Engineer: The target is a GxxExxY protein from Oxalobacteraceae, possibly just one domain. Its sequence is MHNAVWYQLECLQIQRAVGNVYQKLGRNLAEADYQQELSAEFTKLGIPYSNFQPSVSVGKQAHKLTHSLPHFICHGVIAVKIKVLPTTQHEHVARVSNFLKTSKSRLAILANFGTQPNATIELITR

The starting design, a 70-residue minibinder, is DRSVKLAVSGSFERRVHRFRAAFLELIRQAGLEGNREVRRRQREADRAYARLIREDRREQRRRRRGGRRR

In silico complex, binder last:
């Protein structure tokens, strides 16, 4: 948890963004739709971020690489991964945990837009 | 690994309280409840949460007043 406590307010900003996007778009759109809208919301709220999306689909190799990466790094240290599933699965948490072990990120947020009646998030630390 | 899951639901104030509880649980899982620096940082965060809740309450009052003009 060494630095996760320092990022409580930053993570709250991200939760606010997730809630705003869910309110606007509802559930069960494509991950790309949520990624686009979430990046716009991060900009609106002044959340610094970098993207890990390819501009175009380039086949199975690009798809495999994006599965391993978060969609964003916020504030340089908070990984954000978008999901559209009825429930979170253990394998998705494990992939994010492995990313945290091999990166500078201290905390990850899994944002799931496939749930009802609201989005859910999972906070994961190493 | 340490993790906590929460719904993004309810009023802003309820979401802040739920979010604070989630971080306290992460701190507990890490065994850092007694750490002096962690406690100091938590007090700083709590002051910021209170400020955000007060700002939200003011915004809700403005919306109710605006709605009454109809």
């Amino acid at each position: 948890m060494h630095n996760a406590v320092w990022y409580q307010l930053e993570c709250l900003q991200i939760q606010r963004a997730v809630g705003n996007v869910y309110q606007k778009l509802g559930r069960n759109l494509a991950e790309a739709d949520y990624q686009q809208e979430l990046s716009a919301e991060f900009t609106k709220l002044g959340i610094p971020y970098s993207n890990f999306q390819p501009s175009v689909s380039v086949g199975k190799q690009a798809h495999k690489l994006t599965h391993s990466l978060p969609h964003f790094i916020c504030h340089g240290v908070i990984a954000v991964k978008i999901k559209v599933l009825p429930t979170t699965q253990h394998e998705h948490v494990a992939r994010v945990s492995n990313f945290l072990k091999t990166s500078k990120s201290r905390l990850a947020i899994l944002a799931n837009f496939g749930t009802q009646p609201n989005a859910t998030i999972e906070l994961i630390t190493r | 690994d340490r993790s906590v899951k929460l719904a993004v639901s309810g009023s802003f104030e309820r979401r802040v309280h739920r979010f604070r509880a989630a971080f306290l649980e992460l701190i507990r899982q890490a065994g850092l409840e007694g750490n002096r620096e962690v406690r100091r940082r938590q007090r700083e965060a709590d002051r910021a949460y209170a400020r955000l809740i007060r700002e939200d309450r003011r915004e809700q009052r403005r919306r109710r007043r605006g709605g009454r003009r109809r």

Where does it sit?

Analyst: A binder strand pairs with the target strand around Ile121 to Thr125, while two binder helices cover the target helix running through Ala4 to Gln15. All structures and binding changes here are computed, not measured.

Engineer: Binder loop residue Val8 nestles among target Gln15, Ala119, Thr120 and Ile121, with a backbone hydrogen bond to Ala119. Does V8F reduce predicted affinity?

Analyst: Yes, sharply. Phenylalanine reaches target Gln15, Asn118 and Ile121 but loses the backbone bond, probably because the ring is too bulky.

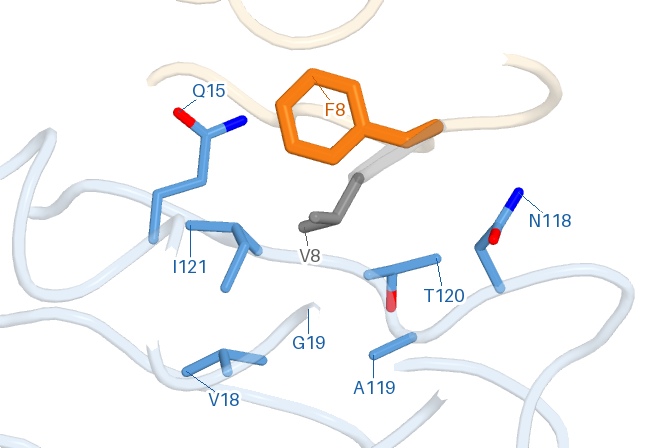
V8F near target Gln15, Ala119 and Ile121, with the old side chain gray, the new orange and target residues blue. Throughout, dashed lines are the polar contacts of just the one model drawn; the description keeps to bonds found in a majority of the models.

Engineer: In the binder's first helix, Arg15 grazes target Gln15 and Gly19, and Phe19 lies against Gln8, Cys11, Leu12, Gln15 and Leu123. After R15E/F19W, is predicted binding up, down or flat?

Analyst: Far down. Tryptophan bonds to the target's Gln8 backbone but leaves Leu123, and binder Leu6 loses its packing. Crowding is plausible, though the glutamate may contribute.

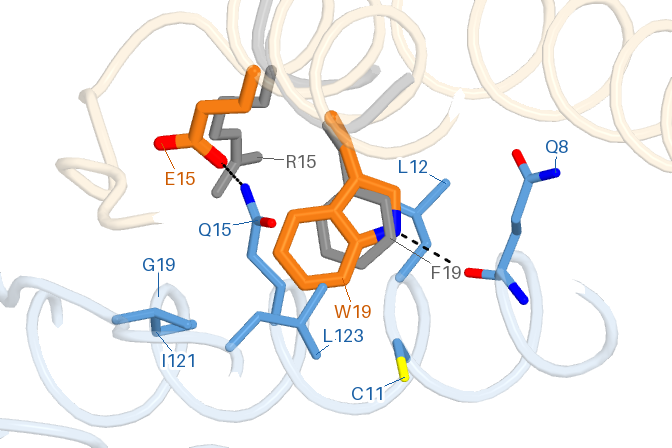
R15E/F19W near target Cys11, Leu12, Gln15 and Leu123.

Engineer: In the second helix, binder Glu37 touches target Trp6, and Leu52 skims target Leu12. Does E37V/L52Y strengthen or weaken the modelled complex?

Analyst: Neither. Tyrosine settles against target Leu12 while valine lets go of Trp6. The changes may cancel or matter little, and neither is kept.

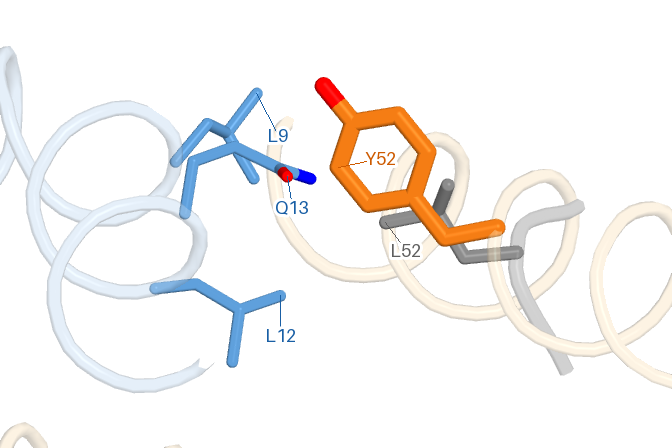
L52Y near target Leu9, Leu12 and Gln13.

Engineer: Binder loop residue Ser9 rests against target Asn118. Which way does S9P push predicted binding?

Analyst: Upward, making this candidate the running best. Proline hardly meets Asn118, but binder Gly10 and Arg15 gain backbone hydrogen bonds to target Gln23 and Gln15, respectively. Proline may stiffen the loop in a useful shape.

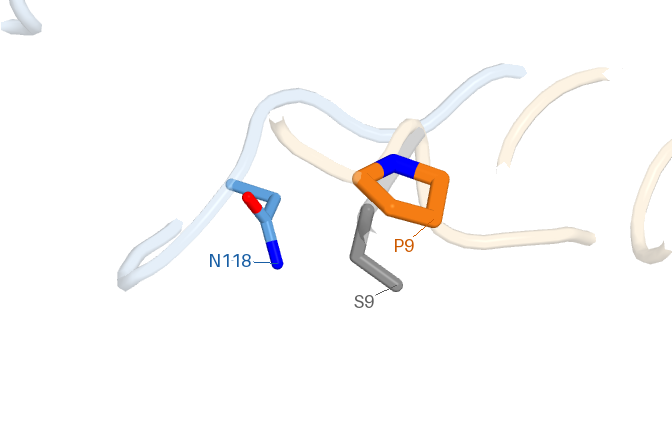
S9P beside target Asn118.

Engineer: Binder Val16 contacts target Leu12, and binder Arg41 lies over target Val5 and Trp6. Would V16A/R41M be preferred over the running best?

Analyst: No, it is predicted to bind far worse. Methionine keeps both contacts, but alanine only brushes Leu12. Lost hydrophobic bulk or lost charge could be responsible.

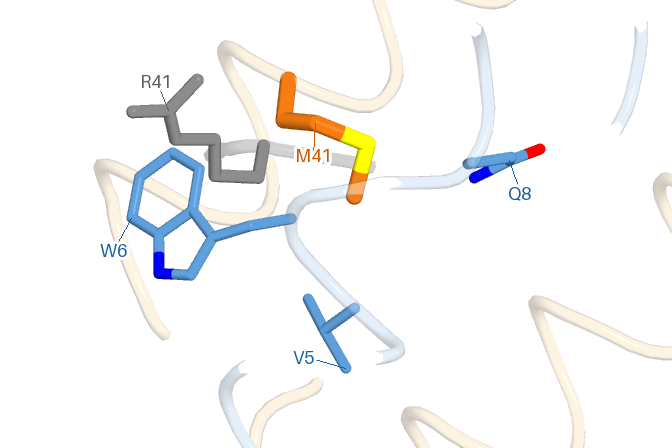
R41M near target Val5, Trp6 and Gln8.

Engineer: Binder Leu26, in the first helix, meets target Leu123 and Thr125. Does L26Y/R41I, which also replaces that arginine, lower expected affinity?

Analyst: Yes, greatly. The binder has no reliable predicted placement, so the contacts cannot say which substitution is responsible.

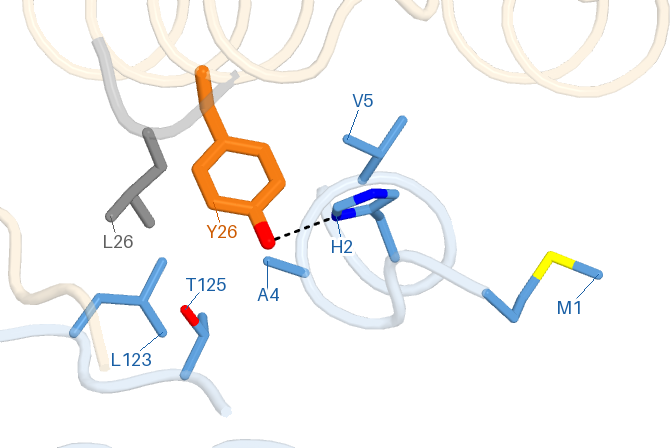
L26Y near target Ala4, Val5, Leu123 and Thr125.

Engineer: Back to binder Val8, tucked against target Ala119 and Ile121. Is predicted binding up, down or flat after V8T?

Analyst: Steeply down. Threonine merely grazes target Asn118, and the backbone bonds gained with proline vanish. Given the phenylalanine result, this spot seems to need something both compact and nonpolar.

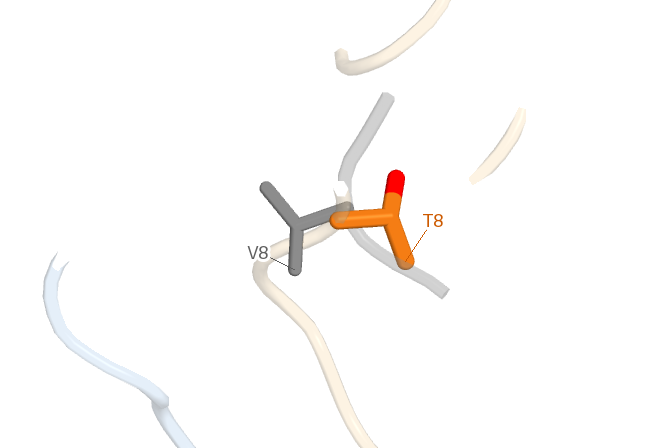
V8T, with the old binder laid onto the new pose and no target residue close enough to draw.

Engineer: Binder Ile27, in the first helix, touches target Val5. Does I27V strengthen or weaken the modelled complex?

Analyst: Neither, and isoleucine stays. Valine only skims target Met1 and Val5, suggesting this contact contributes little.

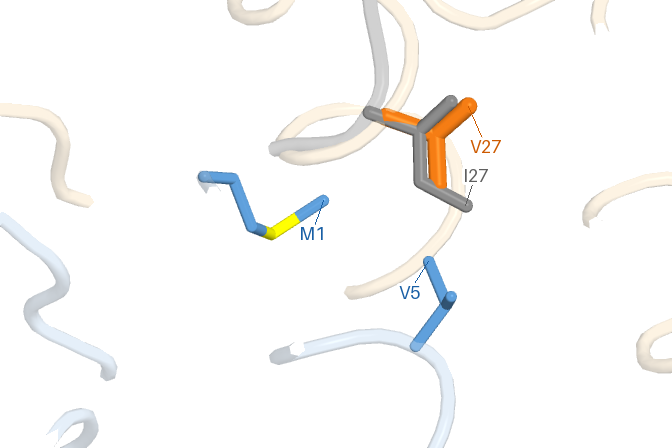
I27V near target Met1 and Val5.

Engineer: Binder Phe19 spans the target's helix and strand, and Glu37 now just brushes target Trp6. Where does F19H/E37A push predicted binding?

Analyst: Downward. Histidine bonds to the target's Gln8 backbone but loses Gln15 and Leu123, while alanine still brushes Trp6. As with tryptophan, a hydrogen bond may not repay lost packing, though neither ring appears in isolation.

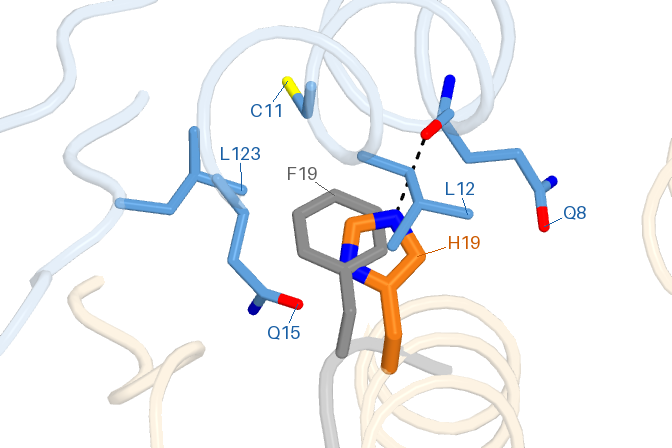
F19H near target Gln8, Cys11, Leu12 and Leu123.

Engineer: Binder Asp1 hydrogen-bonds to target Ser97. Binder Ser3, on the strand, bonds to target Glu122 and touches Ile124. Would D1E/S3D be preferred?

Analyst: No, the running best is predicted to bind far better. This candidate has no dependable pose. Aspartate might repel target Glu122, but that is conjecture.

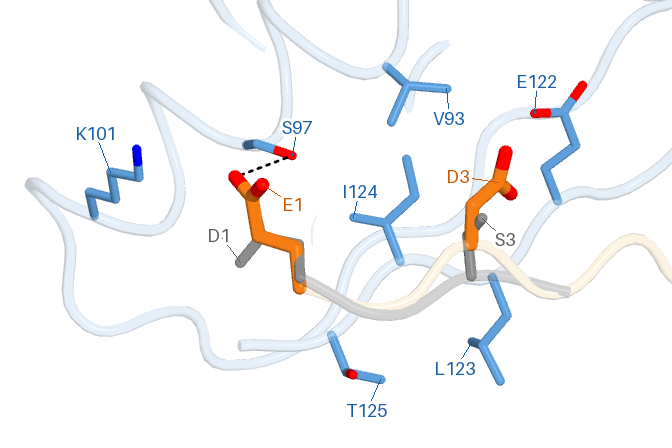
D1E/S3D near target Ser97, Lys101, Glu122 and Ile124.

Engineer: In the running best, binder Arg15 hydrogen-bonds to target Gln15, Arg16, Gly19, Asn20 and Gln23. Does R15K reduce predicted affinity?

Analyst: Yes, severely. Lysine loses that network and only glances off target Asn118. Positive charge alone is apparently insufficient.

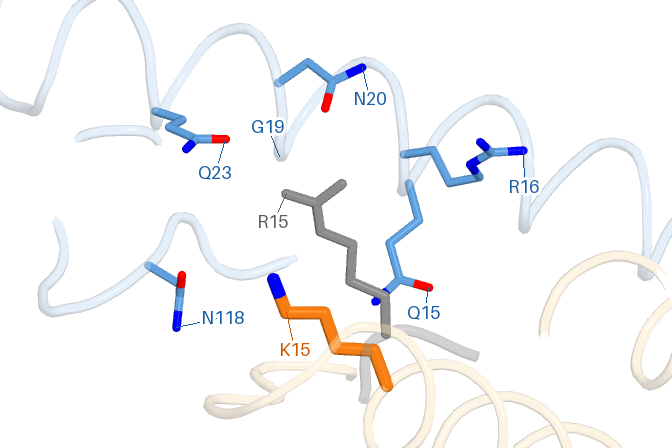
R15K near target Gln15, Gly19, Asn20 and Gln23.

Engineer: Binder Arg41 covers target Val5 and Trp6. With R41N alone, is expected binding up, down or flat?

Analyst: Far down. Asparagine bonds to Val5's backbone and still touches Trp6, yet distant bonds from binder Gly10 and Arg15 disappear. Arginine may steady the overall pose, though local contacts don't explain how.

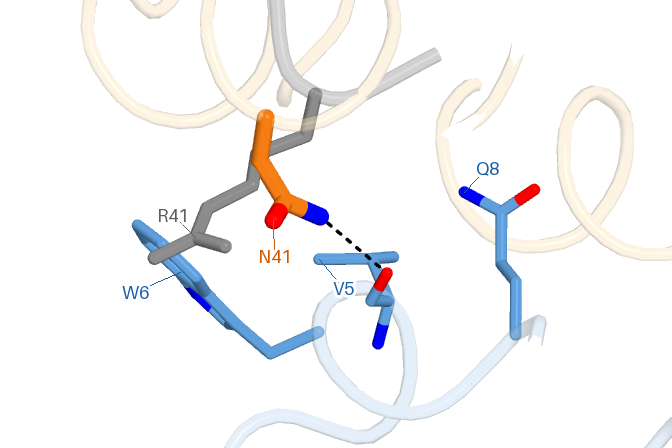
R41N near target Val5, Trp6 and Gln8.

Engineer: Binder strand residue Lys5 leans on target Glu122, and binder Arg15 holds its network around target Gly19. Does K5R/R15Q strengthen or weaken the modelled complex?

Analyst: Strengthens it, giving a new running best. Binder Arg5 forms a salt bridge with target Glu122 and bonds to Thr88's backbone, while binder Ser3 releases Glu122. The glutamine retains only the backbone bond to target Gln15, so the wider network looks dispensable here. The salt bridge may help, but the credit cannot be divided.

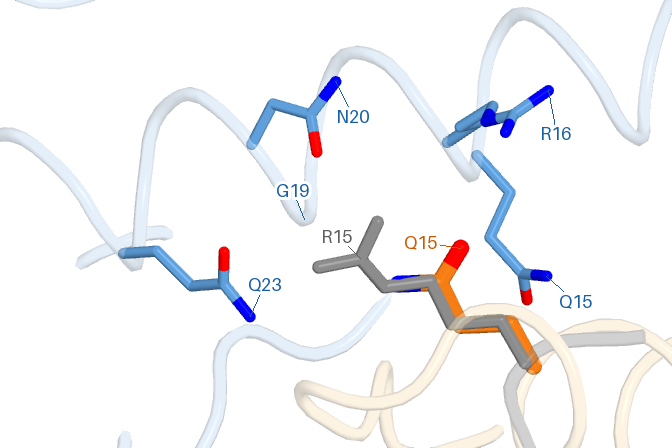
R15Q near target Gln15, Arg16, Gly19 and Gln23.

Engineer: Binder Leu6 pairs backbones with target Ile121 and contacts its side chain and Leu123's. Binder Arg41 touches target Trp6. Which way does L6A/R41Y push predicted binding?

Analyst: Strongly downward. Tyrosine bonds to the backbone of target Trp6, Gln8 and Leu9, but the pose shifts and alanine loses the Ile121 pairing. A loosened strand may contribute, as may losing the arginine.

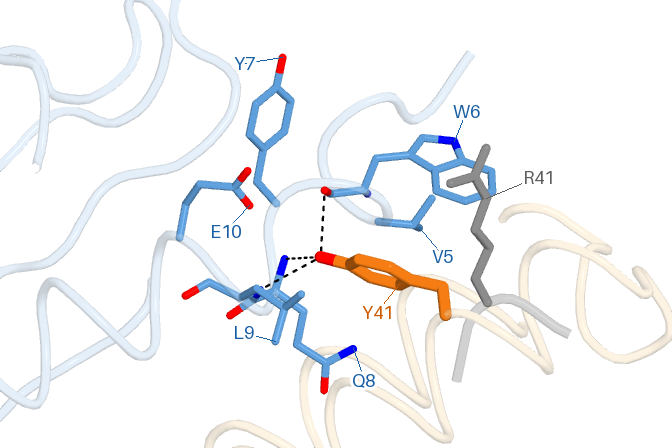
R41Y near target Trp6, Gln8 and Leu9.

Engineer: Binder Ala45, in the second helix, lightly touches target Gln8 and Leu9. Would A45I be preferred?

Analyst: No, predicted binding is about equal. Isoleucine meets both more fully, while binder Phe23 loses target Val5, perhaps an even trade.

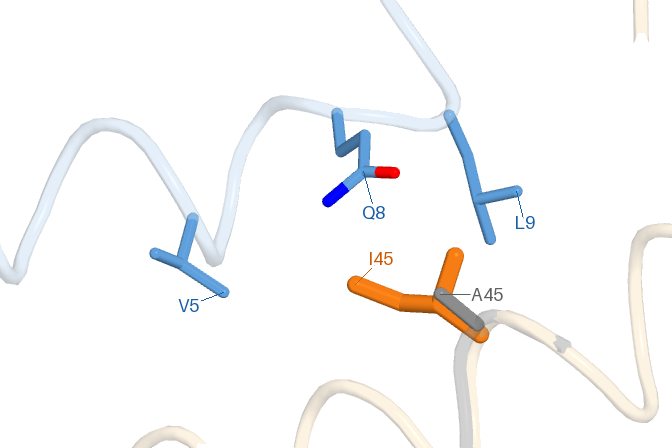
A45I near target Val5, Gln8 and Leu9.

Engineer: Binder Phe23 contacts target Ala4, Val5, Gln8 and Leu123. Binder Tyr49 bonds to target Gln8 and covers Leu9 and Leu12. Does F23I/Y49M lower predicted affinity?

Analyst: No, it stays about level, and the pair is not kept. Isoleucine holds Ala4 and Gln8, and methionine covers tyrosine's partners without the hydrogen bond. Nonpolar coverage may suffice.

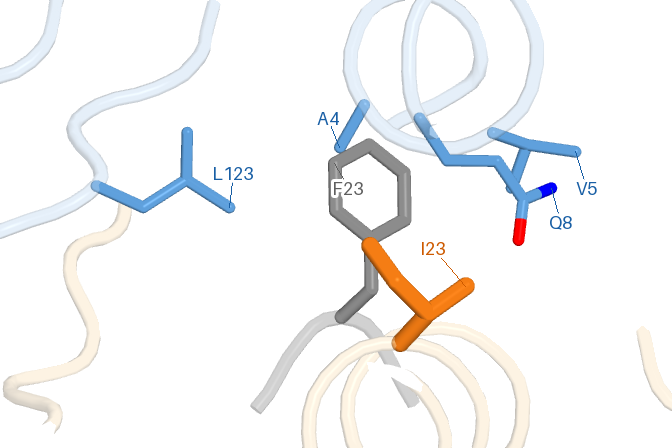
F23I near target Ala4, Val5, Gln8 and Leu123.

Engineer: Binder Phe12, in the first helix, lies against target Leu12 and Arg16. After F12L/Y49R, which also replaces that tyrosine, is predicted binding up, down or flat?

Analyst: Far down. Leucine loses target Leu12, arginine keeps the Gln8 bond but loses Leu9, and binder Asp56 drops its salt bridge with target Arg16. Thinner hydrophobic coverage is a likely cause, though the substitutions are not separated.

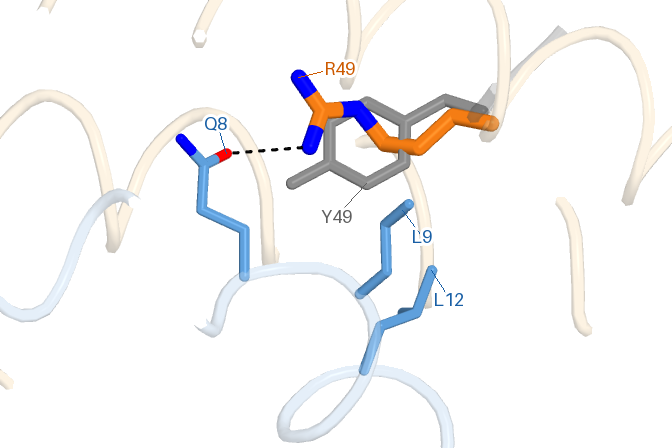
Y49R near target Gln8, Leu9 and Leu12.

Engineer: Which design comes out best overall?

Analyst: The one carrying K5R/S9P/R15Q, with a confidently modelled interface and better predicted binding than the start: DRSVRLAVPGSFERQVHRFRAAFLELIRQAGLEGNREVRRRQREADRAYARLIREDRREQRRRRRGGRRR

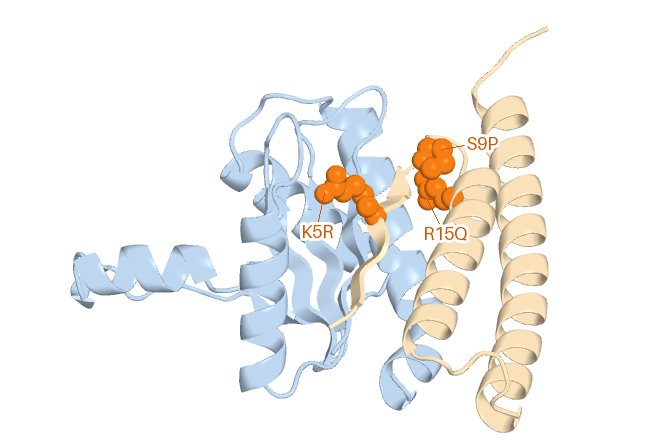
The final complex, with the target pale blue, the binder pale orange and side chains differing from the start as orange spheres.

Engineer: What does this target want from a binder?

Analyst: The predictions favor a strand paired along target Ile121 to Thr125, followed by a loop with compact, nonpolar Val8 and rigid Pro9. Binder Arg5, facing target Glu122, does well together with glutamine at binder position 15.

They also favor hydrophobic cover for target Leu9, Leu12 and Leu123, supplied by binder Leu6, Phe12, Val16, Phe19, Leu26 and Tyr49, although evidence for these comes from paired substitutions. Binder Arg41 is best kept against target Trp6, since every candidate replacing it fares far worse. Binder positions 27 and 45 tolerate the nonpolar swaps tried, as do 23 and 49 together.

The predictions argue against a bulky or polar residue at binder position 8, lysine at 15 and, less certainly, acid at 3 or trading Phe19's packing for a hydrogen bond.